# Nanobody design against tRNA 2-thiouridine synthesizing protein A

The target is tRNA 2-thiouridine synthesizing protein A from Aquisalimonas.

Target sequence: MTSHFDRELDVTGLNCPLPILRTKRELVRMDAGQVLRVMATDPHAVIDFLAFTEKTANRMVDYWDTDGIYYFLVEKAD

Starting nanobody, numbered sequentially along its chain: QVQLVESGGGPVEAGGSLRLSCAASGRVDPGMDMAWFRQAPGKEREFLSVLRWFLDRTSIADSVKGRFTMSRDPAKITVYLQMNGLKPEDTAVYYCAARKMPRGPGTYEAEDFDDWGQGTQVTVSS

The predicted pose of the binder on its target:
């Protein structure tokens, strides 16, 4: 139950598939166990990020929406 | 909107166990979670547990950790609350709740939940 993150990625204003593509690129540059907070406005991002973390070893730590922004906390796989 | 129906409540002796069920019908959104709350007479609704539906991931309130567990049956859009080691202080109306999307990191306030069941009474006798 924490909002801890090591990096932040702003993909607001971008639509599918760009939020996921940018997230993959950022995760490549991160160390295992680090958390990326992604900010998106495309409502399709919710199912895209849930599918992404289900299909990869990266873990969805938490997600929520506040004031029109979707937040995803994604932990880089070991 | 999701319609929620709780079942499984009733009288039980202290130390006993009950399993509550909550069946959901209607549209299920990708980010949905389902939660259990309870309300004892004269008290506010107390958060007990939440299950993030698509992740199949649960969080349990510290007050009942070790005694209560939450699970789901994905085939029926149903969640369960297994309650063991019941005590008279667990006497309450137990409510199932759902929300379309969490509204903040780690937030489980009753006012953030959109849909509620009618509740099922659990009465624990000494």
């Amino acid at each position: 139950m924490t909002s801890h993150f090591d990096r932040e990625l702003d993909v607001t204003g971008l639509n599918c598939p760009l939020p996921i593509l940018r997230t993959k690129r950022e995760l490549v540059r991160m160390d295992a166990g680090q958390v990326l907070r992604v900010m998106a406005t495309d409502p399709h991002a919710v199912i895209d990020f849930l599918a992404f973390t289900e299909k990869t070893a990266n873990r969805m730590v938490d997600y929520w929406d506040t004031d029109g922004i979707y937040y995803f906390l994604v932990e880089k796989a070991d | 909107q999701v319609q929620l129906v709780e079942s499984g409540g009733g009288p039980v002796e202290a130390g006993g166990s009950l399993r509550l069920s909550c069946a959901a019908s209607g549209r299920v959104d990708p980010g949905m979670d389902m939660a259990w709350f309870r309300q004892a007479p004269g008290k506010e609704r107390e958060f007990l547990s939440v299950l993030r539906w698509f992740l199949d991931r649960t969080s349990i309130a510290d007050s009942v950790k070790g005694r209560f567990t939450m699970s789901r049956d994905p085939a029926k859009i149903t969640v369960y609350l297994q309650m063991n080691g019941l005590k008279p202080e667990d006497t309450a109306v137990y409510y199932c709740a759902a929300r379309k999307m969490p509204r903040g990191p780690g937030t489980y306030e009753a006012e953030d939940f959109d849909d509620w069941g009618q509740g099922t009474q659990v009465t624990v006798s000494s």

All structures and effects here are computed, with outcomes drawn from comparing predicted interfaces rather than from measurement.

## Arginine 52 to tyrosine, arginine 103 to phenylalanine

The binder's Arg52, in CDR2, forms a salt bridge with target Asp62 and rests against Tyr63. In CDR3, Arg103 hydrogen-bonds through its backbone to target Thr66.

The mutant is predicted to be very harmful, and the model cannot place it reliably. Losing the salt bridge may matter, but either change could be responsible.

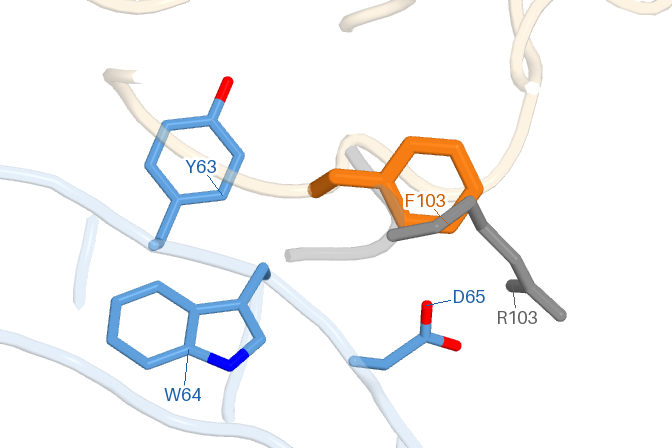
Arginine 103 to phenylalanine, overlaid on the earlier pose near Tyr63, Trp64 and Asp65, with old side chains gray, new ones orange and target residues blue. Throughout, dashed lines are the polar contacts of just the one model drawn; the text goes by what most predictions agree on, which may be fewer bonds.

## Proline 102 to threonine, arginine 103 to asparagine, glycine 104 to arginine

The binder's Pro102 lies against target Tyr63 and Trp64 and pairs backbones with Asp65. Arg103 bonds to target Thr66, while Gly104 grazes Trp64 and Thr66.

Together these changes are predicted to be severely harmful, leaving no dependable binding geometry. Replacing both proline and glycine may reshape the loop.

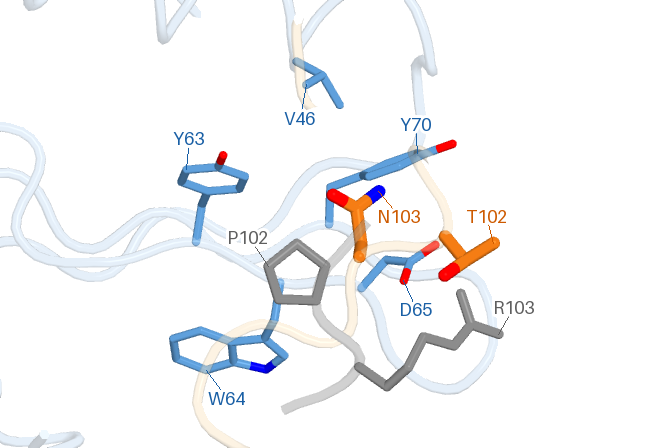
Proline 102 to threonine and arginine 103 to asparagine, overlaid on the earlier pose near target Tyr63, Trp64 and Asp65.

## Glycine 31 to tryptophan, arginine 57 to tyrosine, arginine 103 to phenylalanine

The binder's Gly31, in CDR1, makes a backbone hydrogen bond to target Tyr63. Arg57, in CDR2, bonds to the backbone of target Met60 and Val61, close to the like-charged Arg59. Arg103 bonds to target Thr66.

The prediction is again very harmful, with the docking uncertain. Tryptophan may be too bulky for glycine's place, though its effect is not isolated.

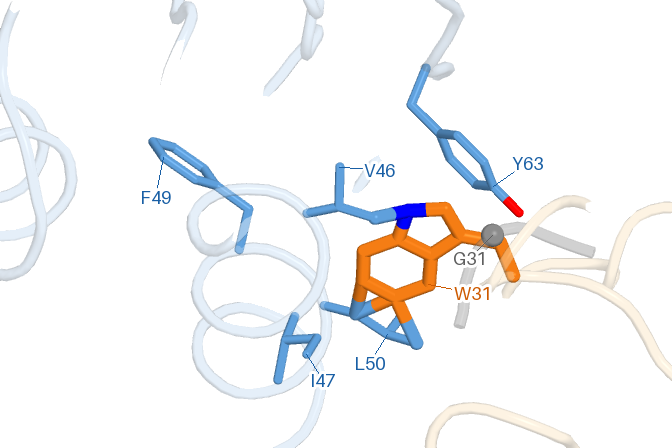
Glycine 31 to tryptophan beside target Val46, Ile47, Leu50 and Tyr63.

## Proline 102 to glycine

This mutant removes the binder's proline ring from against target Tyr63 and Trp64.

It is predicted to be harmless, so the starting design remains the running best. The backbone pairing with target Asp65 survives, and binder Arg52 gains a bond to the Tyr63 backbone as Gly31 loses its bond to that residue. The ring's packing appears dispensable.

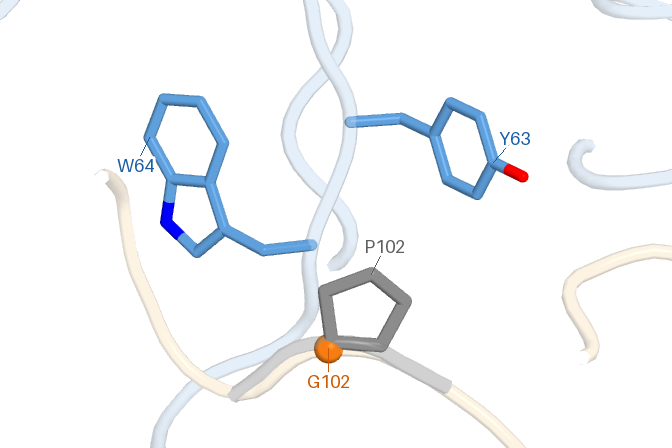
Proline 102 to glycine beside target Tyr63 and Trp64.

## Proline 105 to alanine

The binder's Pro105, in CDR3, touches target Ser3 and Trp64.

Alanine is predicted to be harmless here and is not carried forward. It still reaches Trp64, suggesting that the lost Ser3 contact contributes little.

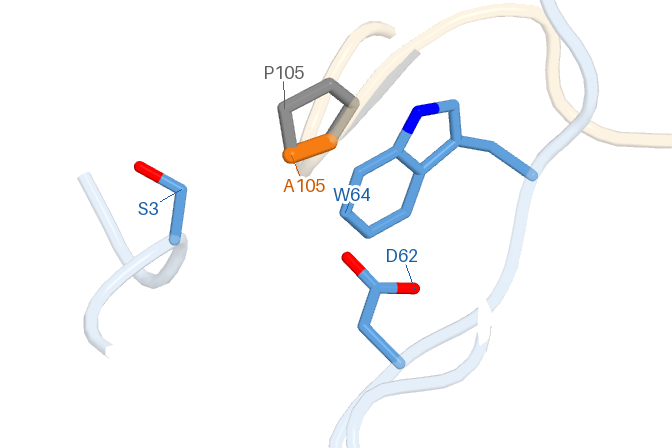
Proline 105 to alanine near target Ser3, Asp62 and Trp64.

## Proline 30 to alanine, arginine 103 to asparagine

The binder's Pro30, in CDR1, rests on target Ile47, and Arg103 bonds to target Thr66.

The pair is predicted to be harmless, and the running best stands. Both contacts persist, probably because alanine still offers a small nonpolar surface and the Thr66 bond uses the binder's backbone.

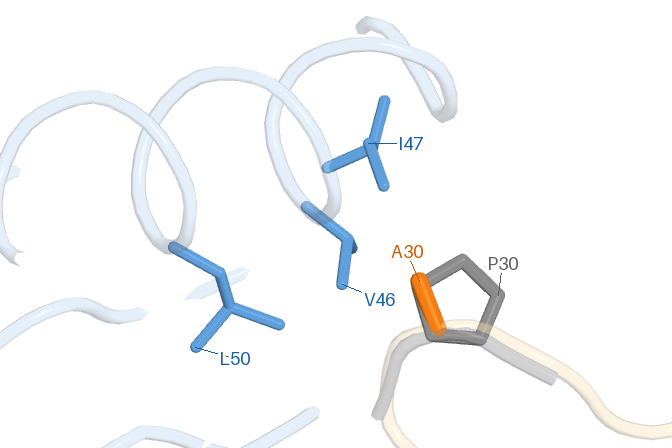
Proline 30 to alanine near target Val46, Ile47 and Leu50.

## Methionine 32 to leucine, leucine 55 to tyrosine

The binder's Met32, in CDR1, only brushes target Tyr63. Leu55, in CDR2, sits against target Leu50, Met60 and Tyr63.

This mutant is predicted to be harmful. Tyr55 keeps that packing and hydrogen-bonds to target Thr53, while binder Phe54 reaches Glu54. However, Leu32 makes no lasting contact, and Gly31 loses its bond to target Tyr63. A disturbed CDR1 may outweigh the gains.

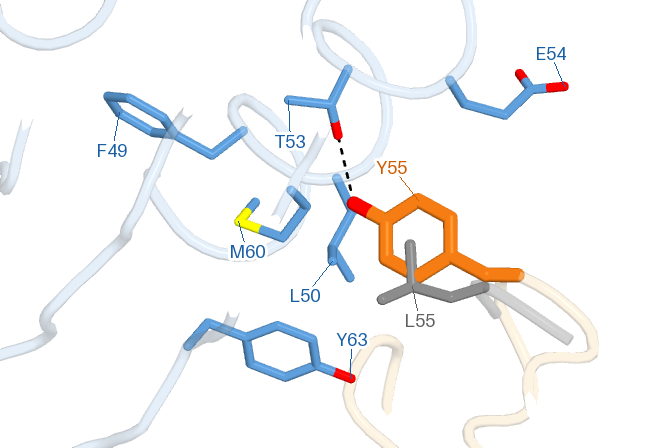
Leucine 55 to tyrosine among target Leu50, Thr53, Glu54, Met60 and Tyr63.

## Arginine 103 to histidine

The binder's Arg103 engages the target through its backbone bond to Thr66.

The predicted effect is harmless, and arginine stays. Histidine preserves that bond and adds one to target Asp65, which may be too exposed to water to yield much benefit.

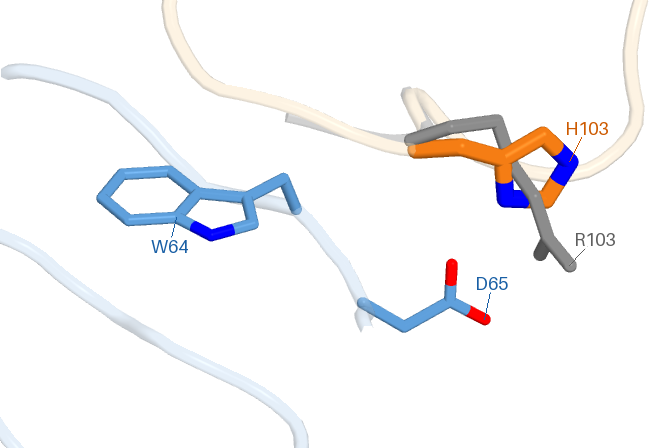
Arginine 103 to histidine beside target Trp64 and Asp65.

## Methionine 101 to isoleucine

The binder's Met101, in CDR3, nestles among target Val46, Tyr63, Trp64, Asp65 and Tyr70.

Isoleucine is predicted to be helpful, and this mutant becomes the running best. It touches the same residues, so the contacts alone do not explain the gain. A stiffer, branched side chain may suit this largely hydrophobic pocket.

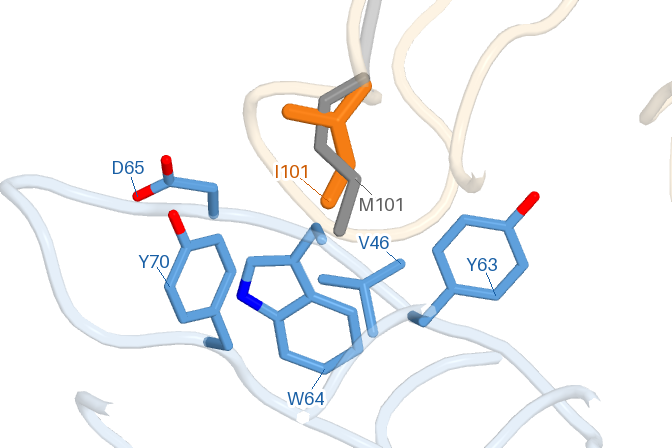
Methionine 101 to isoleucine among target Val46, Tyr63, Trp64, Asp65 and Tyr70.

## Glycine 31 to valine

The binder's Gly31 has no side chain and bonds to target Tyr63 through its backbone.

Valine is predicted to be very harmful. It keeps the bond and touches target Leu50, but binder Pro30 loses Ile47 and binder Leu55 loses Leu50. Branched bulk here probably displaces neighboring contacts.

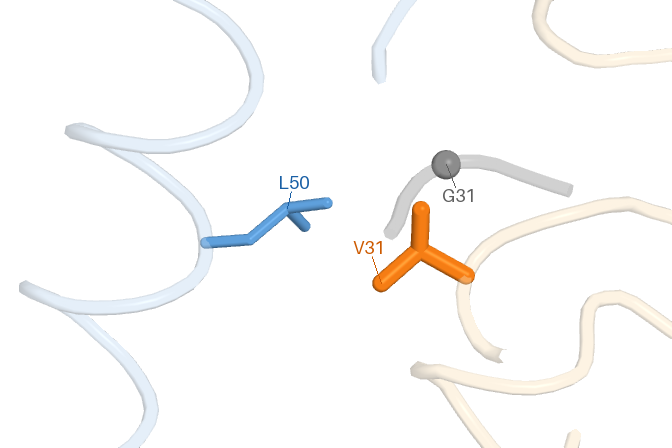
Glycine 31 to valine near target Leu50, with the old binder overlaid on the new pose.

## Proline 102 to lysine, proline 105 to phenylalanine

Both binder prolines contact target Trp64. Pro102 also meets Tyr63 and Asp65, and Pro105 meets Ser3.

Replacing them is predicted to be strongly harmful, and no reliable complex emerges. Since each tolerated a smaller residue, added bulk is a plausible cause, as is losing both rings together.

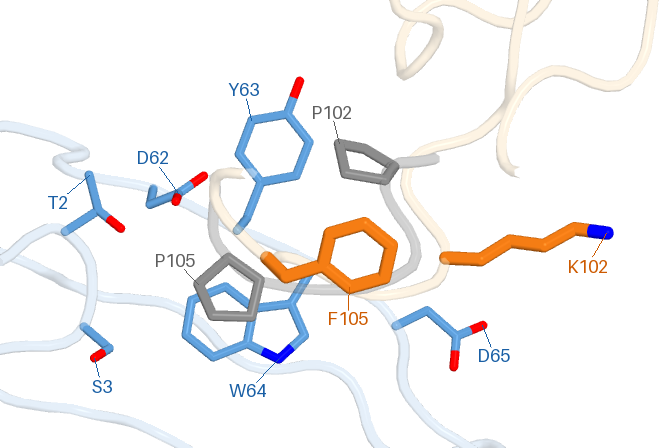
Proline 102 to lysine and proline 105 to phenylalanine, overlaid on the earlier pose near target Ser3, Tyr63, Trp64 and Asp65.

## Proline 30 to histidine, isoleucine 101 to asparagine

The binder's Pro30 touches target Ile47, and Ile101 fills the pocket around target Val46 and Tyr70.

The combination is predicted to be very harmful. His30 still meets Ile47, but Asn101 trades its packing for a hydrogen bond to target Asp65, and binder Leu55 leaves Leu50. Lost hydrophobic packing is the likeliest cause, although histidine may contribute.

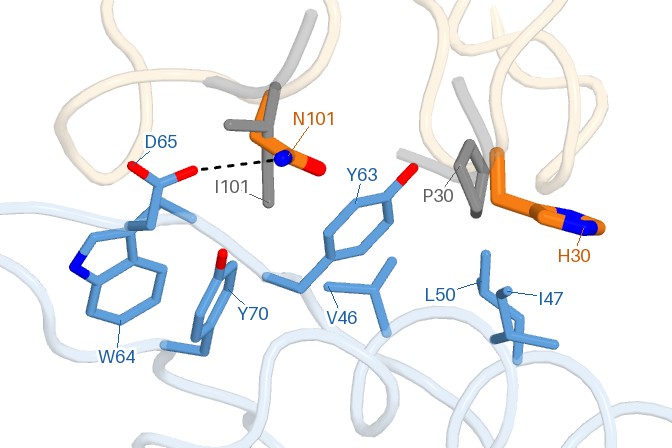
Isoleucine 101 to asparagine and proline 30 to histidine near target Val46, Ile47, Asp65 and Tyr70.

## Glycine 31 to serine, arginine 103 to lysine

The binder's Gly31 and Arg103 make backbone bonds to target Tyr63 and Thr66, respectively.

This pair is predicted to be helpful and joins Ile101 in the running best. Both bonds remain, Ser31 leans on target Tyr63, and Lys103 forms a salt bridge with target Asp65. Binder Phe54 gains Met60 and Tyr63, and Pro30 gains Leu50, while Arg52, Leu55 and Arg57 each give up some contact. Serine may be small enough to fit where valine crowds, but the credit cannot be divided between the changes.

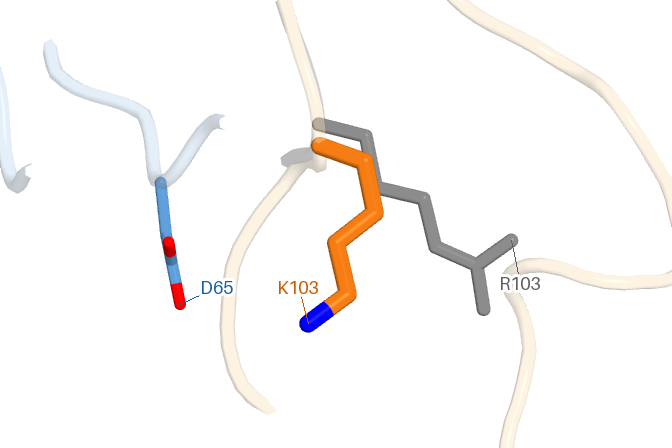
Arginine 103 to lysine beside target Asp65.

## Arginine 52 to aspartate, isoleucine 101 to arginine

The binder's Arg52 pairs with target Asp62 and bonds to the Tyr63 backbone, while Ile101 occupies the hydrophobic pocket.

The outcome is predicted to be severely harmful. Asp52 still contacts target Tyr63 but faces the like-charged Asp62. Arg101 forms a salt bridge with target Asp65 but loses Tyr63 and Trp64, and Lys103 releases Thr66. Repulsion and poorer packing probably outweigh the new salt bridges, including one from binder Arg57 to Asp62.

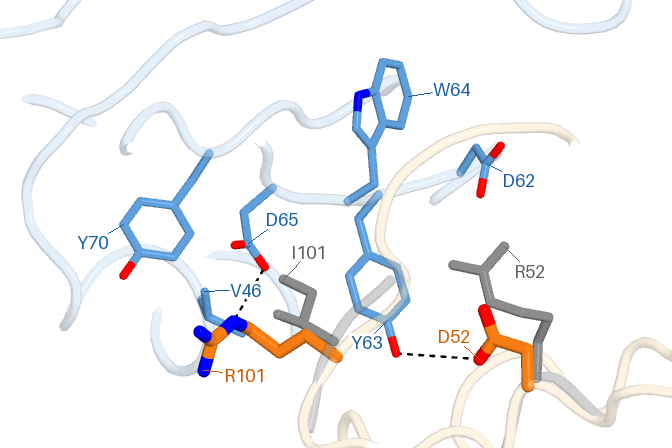
Isoleucine 101 to arginine and arginine 52 to aspartate near target Asp62, Tyr63, Trp64 and Asp65.

## Phenylalanine 54 to tyrosine, lysine 103 to tyrosine

The binder's Phe54, in CDR2, lies against target Leu50, Glu54, Met60 and Tyr63. Lys103 engages target Asp65 and Thr66.

The two tyrosines are predicted to be very harmful, leaving the binder's placement unresolved. A hydroxyl may fit poorly at position 54, or position 103 may miss its charge or resist a large ring.

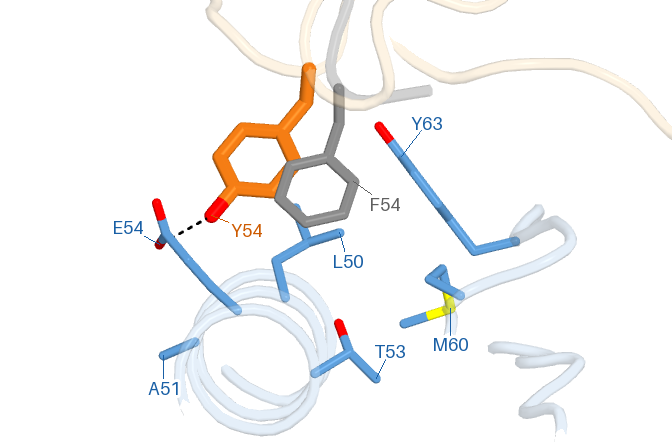
Phenylalanine 54 to tyrosine among target Leu50, Glu54, Met60 and Tyr63.

## Arginine 99 to valine, lysine 100 to alanine, phenylalanine 113 to tyrosine

None of these binder CDR3 residues holds a stable contact with the target.

The mutant is predicted to be helpful and becomes the running best. The new residues also stay off the target, yet binder Arg57 now pairs with Asp62 and is clear of Arg59. Binder Arg52 regains packing on Tyr63 and Pro102 on Trp64, while Pro30 leaves Ile47. The effect seems indirect, perhaps through loop shape or reduced positive charge.

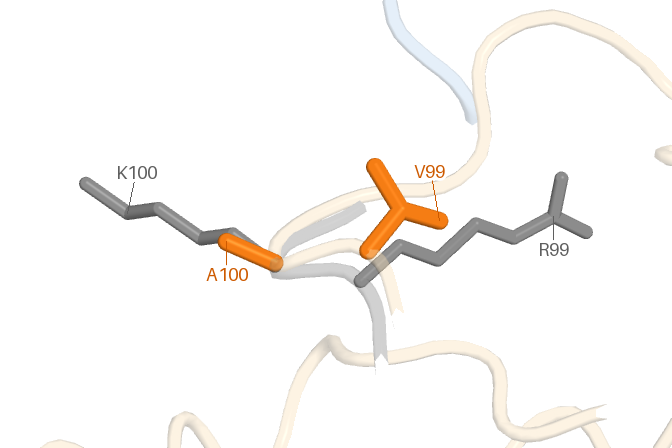
Arginine 99 to valine and lysine 100 to alanine, with no target residue close enough to show.

## The final design

This last mutant is the overall best, carrying Ser31, Val99, Ala100, Ile101, Lys103 and Tyr113. Its interface is modelled with confidence and predicted to be far better than the starting one.

Final sequence: QVQLVESGGGPVEAGGSLRLSCAASGRVDPSMDMAWFRQAPGKEREFLSVLRWFLDRTSIADSVKGRFTMSRDPAKITVYLQMNGLKPEDTAVYYCAAVAIPKGPGTYEAEDYDDWGQGTQVTVSS

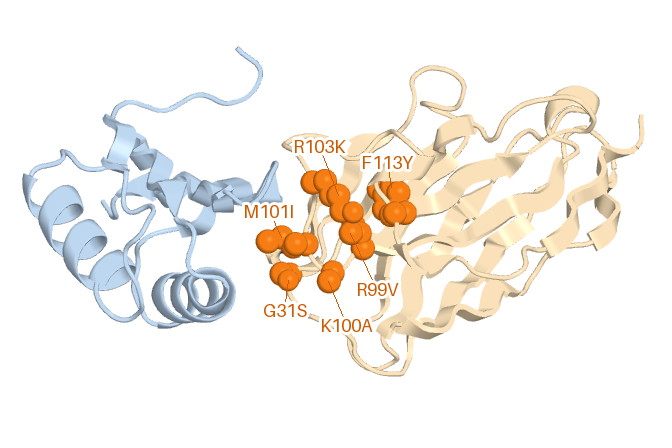
The final complex, with the target pale blue, the binder pale orange and the changed side chains as orange spheres.

## What this target wants from a binder

The predictions favor a binder built around the target strand from Asp62 to Thr66, with Tyr63 at the center. Binder position 101 needs a hydrophobic side chain for the pocket by target Val46 and Tyr70, and isoleucine is the best of those tried. Binder Phe54 and Leu55 cover the nonpolar surface around target Met60 and Tyr63, while Arg52 and Arg57 complement Asp62.

Binder positions 102 and 103 contribute backbone bonds to target Asp65 and Thr66. Lysine suits 103, although its salt bridge is absent from the final model, and arginine, asparagine and histidine are tolerated. Small residues suit positions 30, 31, 102 and 105, and changes away from the contact surface can also help.

The predictions disfavor branched bulk at binder position 31. With less certainty, because these changes came in combinations, they also disfavor polar or charged residues at 101, replacing Arg52, large residues at 102 and 105, and phenylalanine or tyrosine at 103.